The target is a sigma factor-like helix-turn-helix DNA-binding protein from Micromonospora violae, or possibly one domain of it: MDQNLRVLRPDDTTELHVALLQALATLPVRDQAIVVLRHWEDQSVEAVASTLDISVSVVKMQNARALTKLRTLLGQDFVRI

The starting binder is a nanobody, numbered sequentially along its chain: QVQLVETGGGLVQAGGSLRLSCATSGFTIDFYIAGWYRQAPGKERELVASISPGGSTKYADSVKGRFTISRDNAKNTISLEMNSLKPDDTAVYYCNIRNPFDPGNSNWGQGTQVTVSS

Computed backbone of the complex, before any changes:
């Protein structure tokens, strides 16, 4: 019995999401577009490449670079998102 | 801890309707991709419908026009309205939420059985 240790509190993911949006804003504009389309709008690499008129290779490379930078900026908070 | 609980499954005659609901707790769902998957005996788990944080929806071809996914971020719920049910829709239905920035980081409910009799 540990109800005192388990007092239910509102999830504070809203503040984590603000930090994510702020970190996103530090990326180059095309990197921002790629991350939003790939992950927020759940589009395939191919659909993003078509929408932005760039190659699938570029989408893959810039997406990976952008996620790496976001993980660096957010650290352990990135795992919590 | 994150917890997902599916409700609304059951037995229904072909042509009937069911509404599945997934209650989430331990976090807010606003920024997650939410979805419904199903697994029939002897088959792989397959995507039925998903809805992005931006509101974009995807449906399996087999359910287009019959099923509707929705989300209510204020209530932390995800719903699947299922109409014109067919025996082939019989499966265990799973609610899923996943991190849009880490596709491998997702959470699953325990599943709810949907059985459609002919």
């Amino acid at each position: 019995m540990d109800q005192n240790l388990r007092v239910l509190r509102p999830d504070d993911t809203t503040e984590l999401h603000v930090a994510l949006l702020q970190a996103l804003a530090t990326l180059p504009v095309r990197d921002q577009a790629i991350v939003v389309l790939r992950h927020w709008e759940d589009q395939s690499v191919e659909a993003v490449a078509s929408t932005l008129d760039i190659s699938v290779s570029v989408v893959k490379m810039q997406n990976a670079r952008a996620l790496t930078k976001l993980r660096t900026l957010l650290g352990q908070d990135f795992v919590r998102i | 801890q994150v917890q997902l609980v599916e409700t609304g499954g059951g037995l229904v005659q072909a042509g009937g309707s069911l509404r599945l609901s997934c209650a989430t707790s331990g976090f807010t769902i606003d920024f997650y991709i939410a979805g419904w998957y199903r697994q029939a005996p002897g088959k792989e788990r397959e995507l039925v419908a998903s809805i992005s944080p931006g509101g974009s929806t995807k449906y399996a071809d087999s359910v287009k026009g019959r099923f509707t996914i929705s989300r209510d971020n204020a209530k932390n719920t995800i719903s699947l309205e299922m109409n014109s049910l067919k025996p082939d829709d019989t499966a265990v239905y799973y609610c899923n939420i996943r991190n849009p920035f880490d596709p491998g980081n997702s959470n699953w409910g325990q599943g709810t059985q949907v059985t459609v009799s002919s």

The site is largely helical and includes target H17, L20, V35, H39, W40, L67, L70, R71 and F78 to R80, with E41, D42 and I81 in loops. All structures and binding outcomes here are computed, and none is measured.

The first design carries Y32→N in CDR1. The tyrosine has no assignable contacts, because the starting binder cannot be placed reliably. The substitution is predicted to benefit binding and gives the current lead. N32 only grazes target I81, which does little to explain the gain.

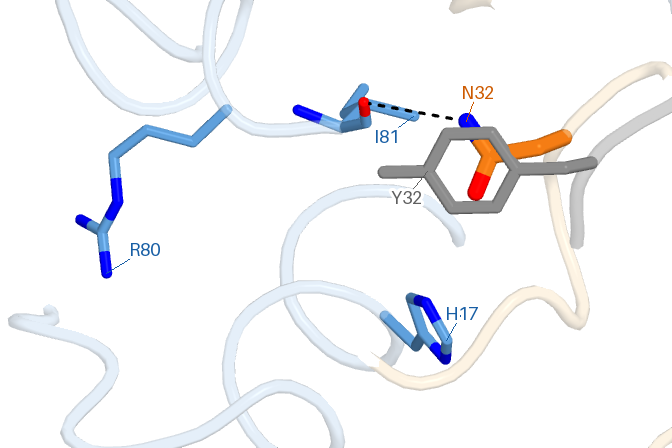
Y32→N near target H17, R80 and I81, with the old side chain gray, the new one orange and the target blue. These views use one predicted model apiece and draw its polar contacts as dashes; a bond that most other predictions lack is treated as absent in the text.

P53→T/G54→Y alters CDR2, where the proline rests on target W40 and the glycine forms a backbone-to-backbone hydrogen bond with it. Predicted binding is diminished. No dependable pose remains, and either substitution could be responsible.

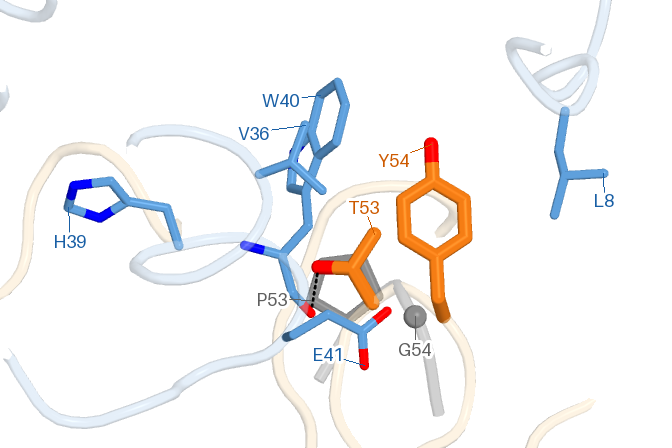
P53→T/G54→Y near target H39, W40 and E41.

P53→V changes only the proline lying against target W40. This binder should bind about as avidly as the current lead, which stays. Valine keeps the packing and adds a backbone hydrogen bond to W40, perhaps offsetting contacts lost elsewhere with target D42 and F78.

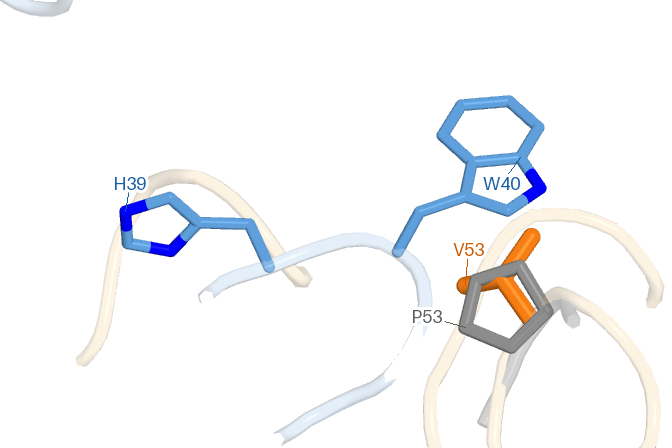
P53→V beside target H39 and W40.

G54→I puts a branched side chain on the glycine bonded to the backbone of target W40. The design underperforms the current lead in the prediction. Its placement becomes uncertain, suggesting that this close backbone approach accommodates a side chain poorly.

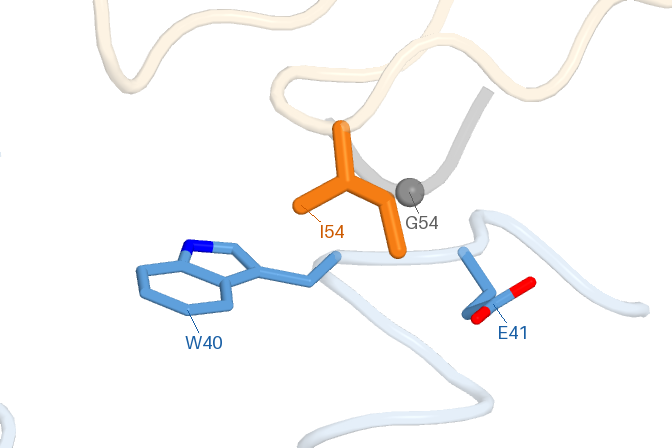
G54→I beside target W40 and E41.

F27→M replaces a CDR1 ring that just brushes target R80 and I81. Computed binding is equivalent, and the lead is unchanged. Methionine brushes the same residues, so the ring probably contributes little.

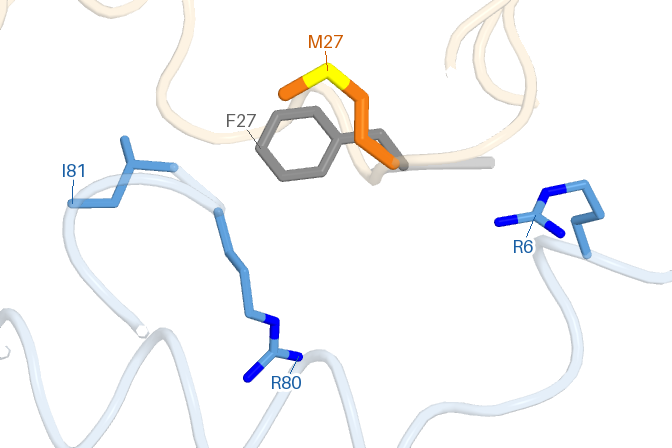
F27→M near target R6, R80 and I81, with the old binder laid onto the new pose.

D102→A removes a CDR3 carboxylate that lies against target F78. Modelled binding is weakened. The binder has no reliable pose, so the aspartate's charge or shape may help seat the loop.

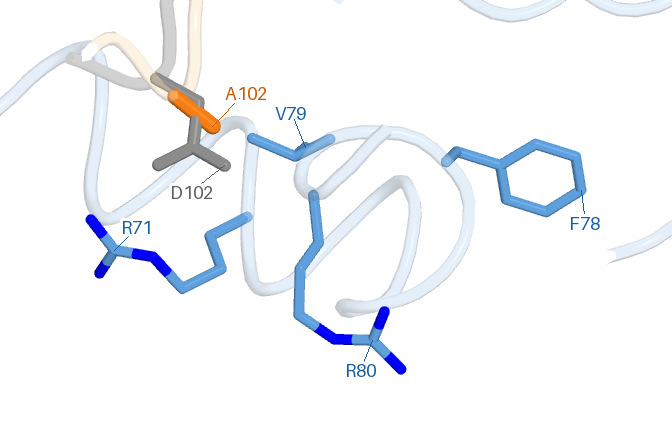
D102→A near target R71, F78, V79 and R80.

In I33→H/N105→I, the outgoing isoleucine touches target D42, and the asparagine hydrogen-bonds to the backbone of target V79. The pair is predicted to be beneficial and enters the current lead. H33 keeps the D42 contact and bonds to the backbone of target H39, while I105 packs against V79. Each plausibly suits its surroundings, one polar and one nonpolar, but this design cannot divide the credit.

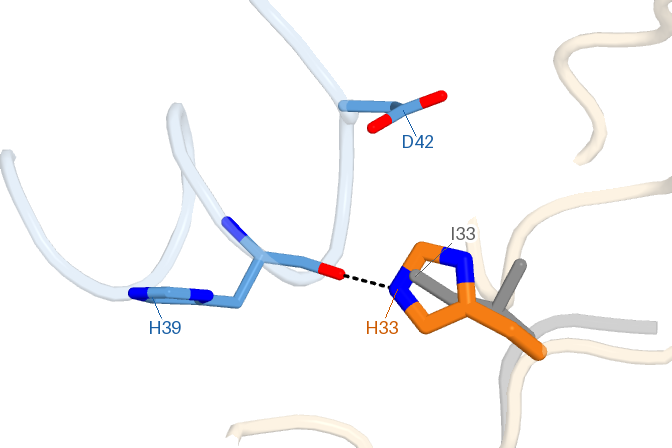
I33→H beside target H39 and D42.

F101→W enlarges the CDR3 ring nestled among target L20, V35, H39, W40, L67, L70 and F78. Predicted binding is sharply diminished. Tryptophan loses L67 and L70 and the pose shifts, as though the indole cannot fit fully into this hydrophobic pocket.

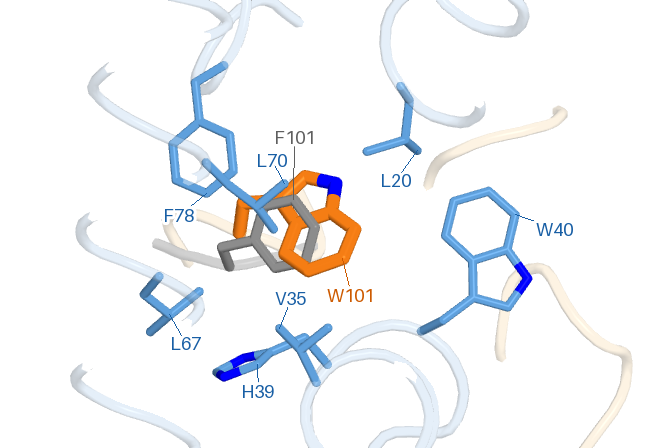
F101→W among target L20, V35, H39, W40, L67, L70 and F78.

F31→Y adds a hydroxyl to the CDR1 ring that contacts target H17, L20, L21 and W40. The binder should bind about as well as the current lead, which keeps F31. Tyrosine retains all but the L21 contact, and the shared ring probably does the work.

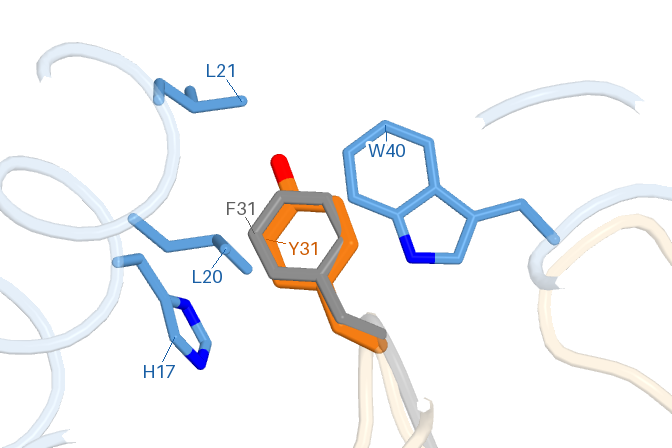
F31→Y beside target H17, L20, L21 and W40.

P53→A trims the proline resting on target W40. The design is predicted to underperform the current lead. Alanine still touches W40 and gains a backbone bond to it, but binder K58 loses its salt bridge to target D42, and binder N99 its bond to target F78. Since valine was tolerated in an earlier lead, some nonpolar bulk may matter here.

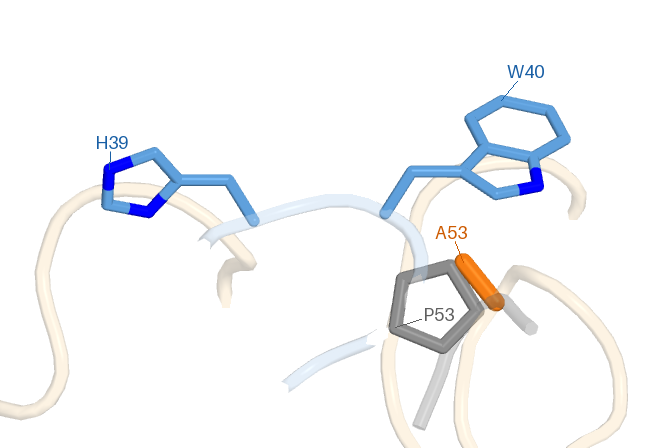
P53→A beside target H39 and W40.

F31→Y/P100→I changes the ring against target H17, L20, L21 and W40 together with a CDR3 proline, which touches target I81 and bonds through its backbone to target H39. Computed binding is better, and both substitutions join the current lead. Y31 now hydrogen-bonds to H17 and reaches I81. I100 keeps the H39 bond, packs against H39, W40 and I81, and pairs its backbone with that of I81, perhaps helped by the amide hydrogen that proline lacks. Because F31→Y alone was neutral, the gain probably depends on I100, alone or in concert with Y31.

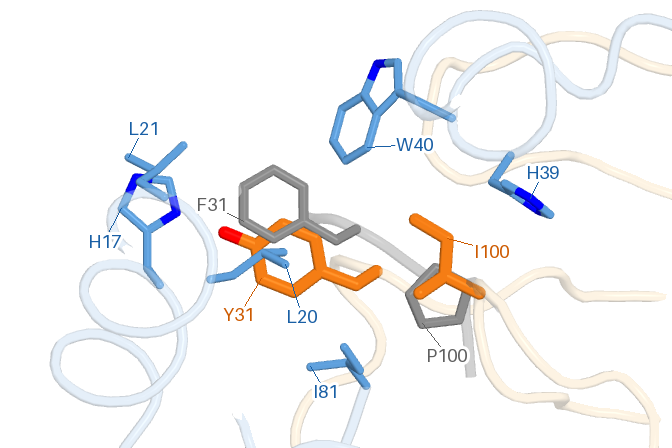
F31→Y/P100→I among target H17, L20, L21, H39, W40 and I81.

F101→L shrinks the side chain that now contacts target L20, V35, H39, L67, L70, F78 and I81. Modelled binding is greatly weakened. Leucine packs against only L70 and F78, with a backbone bond to target R71, and neighbouring I100 loses its backbone bonds. With a larger and a smaller residue both faring poorly, the pocket appears matched to phenylalanine.

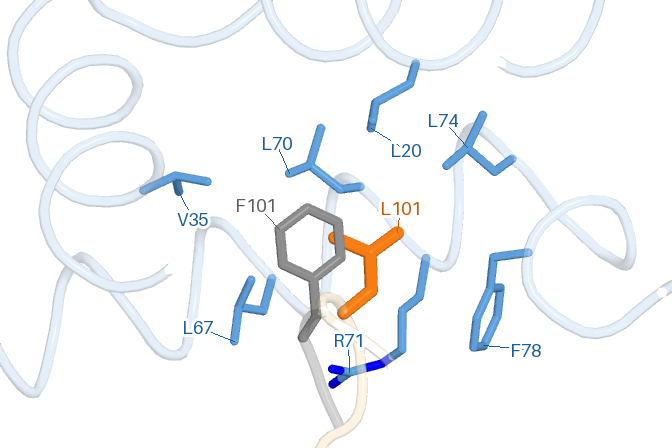
F101→L among target L20, V35, L67, L70, R71 and F78.

G54→M places a flexible side chain at the backbone contact with target W40. It is predicted to be strongly detrimental. Methionine touches target W40 and E41, but the hydrogen bonds from binder positions 52 and 54 to the W40 backbone disappear. As with isoleucine, added bulk seems to prevent a close fit.

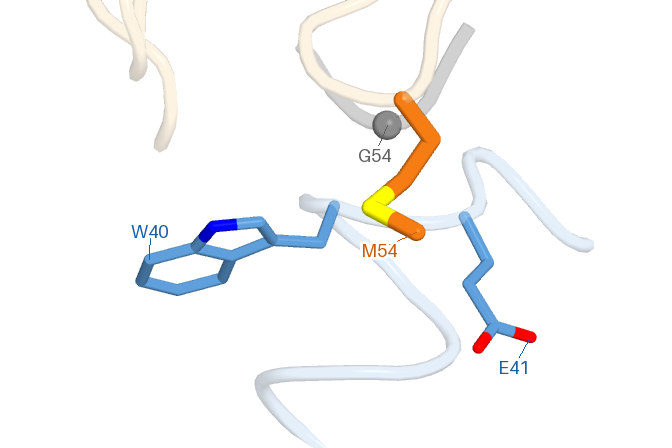
G54→M beside target W40 and E41.

Y31→W/D102→T replaces the tyrosine that bonds to target H17 and lies against L20, W40 and I81, along with the aspartate that touches target F78 and now forms a salt bridge with R71. Predicted binding falls steeply. No trustworthy pose emerges. Losing the aspartate was already costly with alanine, so the tryptophan's share is unknown.

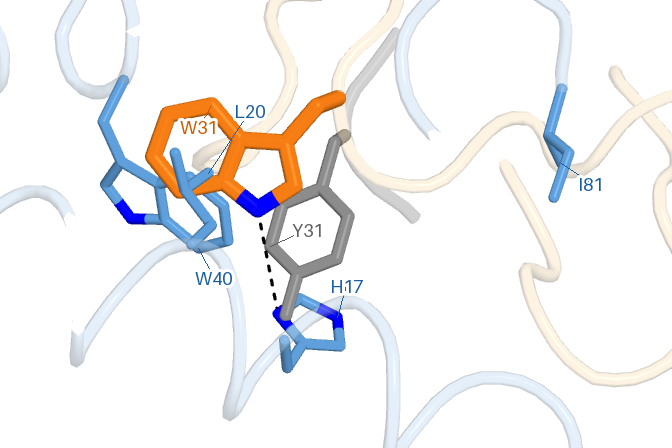
Y31→W near target H17, L20, W40 and I81.

I105→N restores the starting residue where isoleucine packs against target F78 and V79. This binder should bind far less avidly than the current lead. Asparagine makes no lasting contact, and binder N99 and I100 lose their hold on target I81. The isoleucine evidently matters in this lead, perhaps by bracing CDR3 against the nonpolar surface.

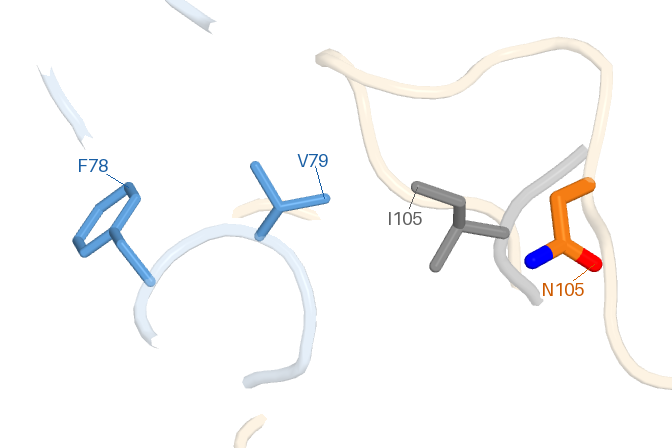
I105→N near target F78 and V79.

F27→G deletes the side chain that now only skims target R80. The design outperforms the current lead in the prediction and replaces it. Glycine makes no persistent contact, but binder Y31 gains one with target L16. Since methionine changed little, removing the bulk altogether or loosening the backbone may let CDR1 settle.

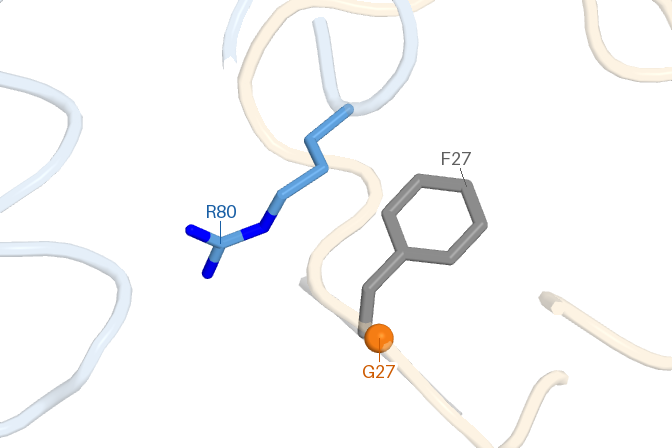
F27→G near target R80.

I105→V shortens the side chain touching target F78 by one carbon. Computed binding is far worse. Valine has no stable contact, the pose shifts, and binder N32 and H33 lose their bonds to the target backbone. Taken with asparagine, this suggests that the position needs reach as well as hydrophobicity.

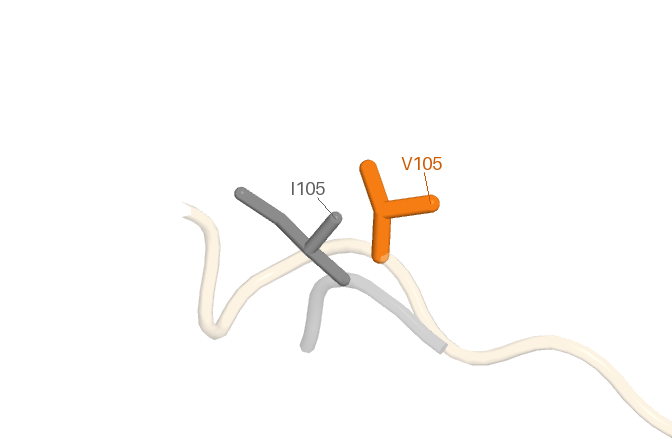
I105→V, with the old binder laid onto the new pose and no target residue close enough to be drawn.

The best design overall carries F27→G/F31→Y/Y32→N/I33→H/P100→I/N105→I. It has a confidently modelled interface and is predicted to bind far better than the start: QVQLVETGGGLVQAGGSLRLSCATSGGTIDYNHAGWYRQAPGKERELVASISPGGSTKYADSVKGRFTISRDNAKNTISLEMNSLKPDDTAVYYCNIRNIFDPGISNWGQGTQVTVSS

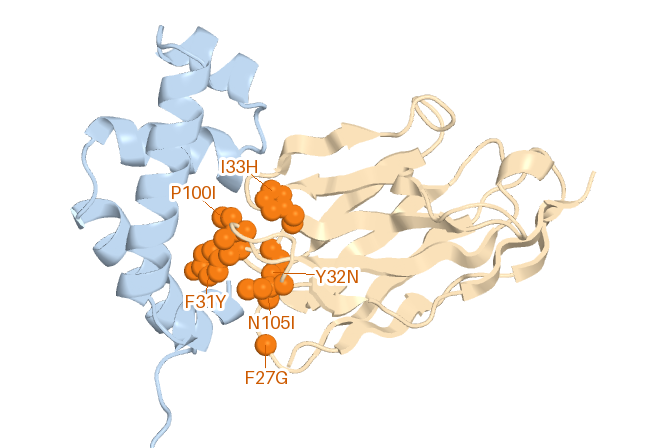
The final complex, with the target pale blue, the binder pale orange and the side chains that differ from the start as orange spheres.

For this target, the predictions favor a hydrophobic core built on CDR3. Phenylalanine at binder position 101 fills the pocket of target L20, V35, H39, L67, L70 and F78. Isoleucine at 100 covers target H39, W40 and I81, and isoleucine at 105 reaches target F78. In CDR1, an aromatic ring at 31 lies against target H17, L20 and W40, while position 27 does best with no side chain.

Around this core, the predictions favor polar groups that meet the target's backbone: binder N32 with target I81, H33 with H39, S52 and G54 with W40, S56 with E41, and N99 with F78. Salt bridges join binder D102 to target R71 and binder K58 to target D42, although S52, S56, K58 and N99 were never varied. Position 53 suits proline or valine against target W40. The predictions disfavor bulky side chains at 54, alanine at 53, a larger or smaller residue at 101, loss of the aspartate at 102, and a shorter or polar residue at 105.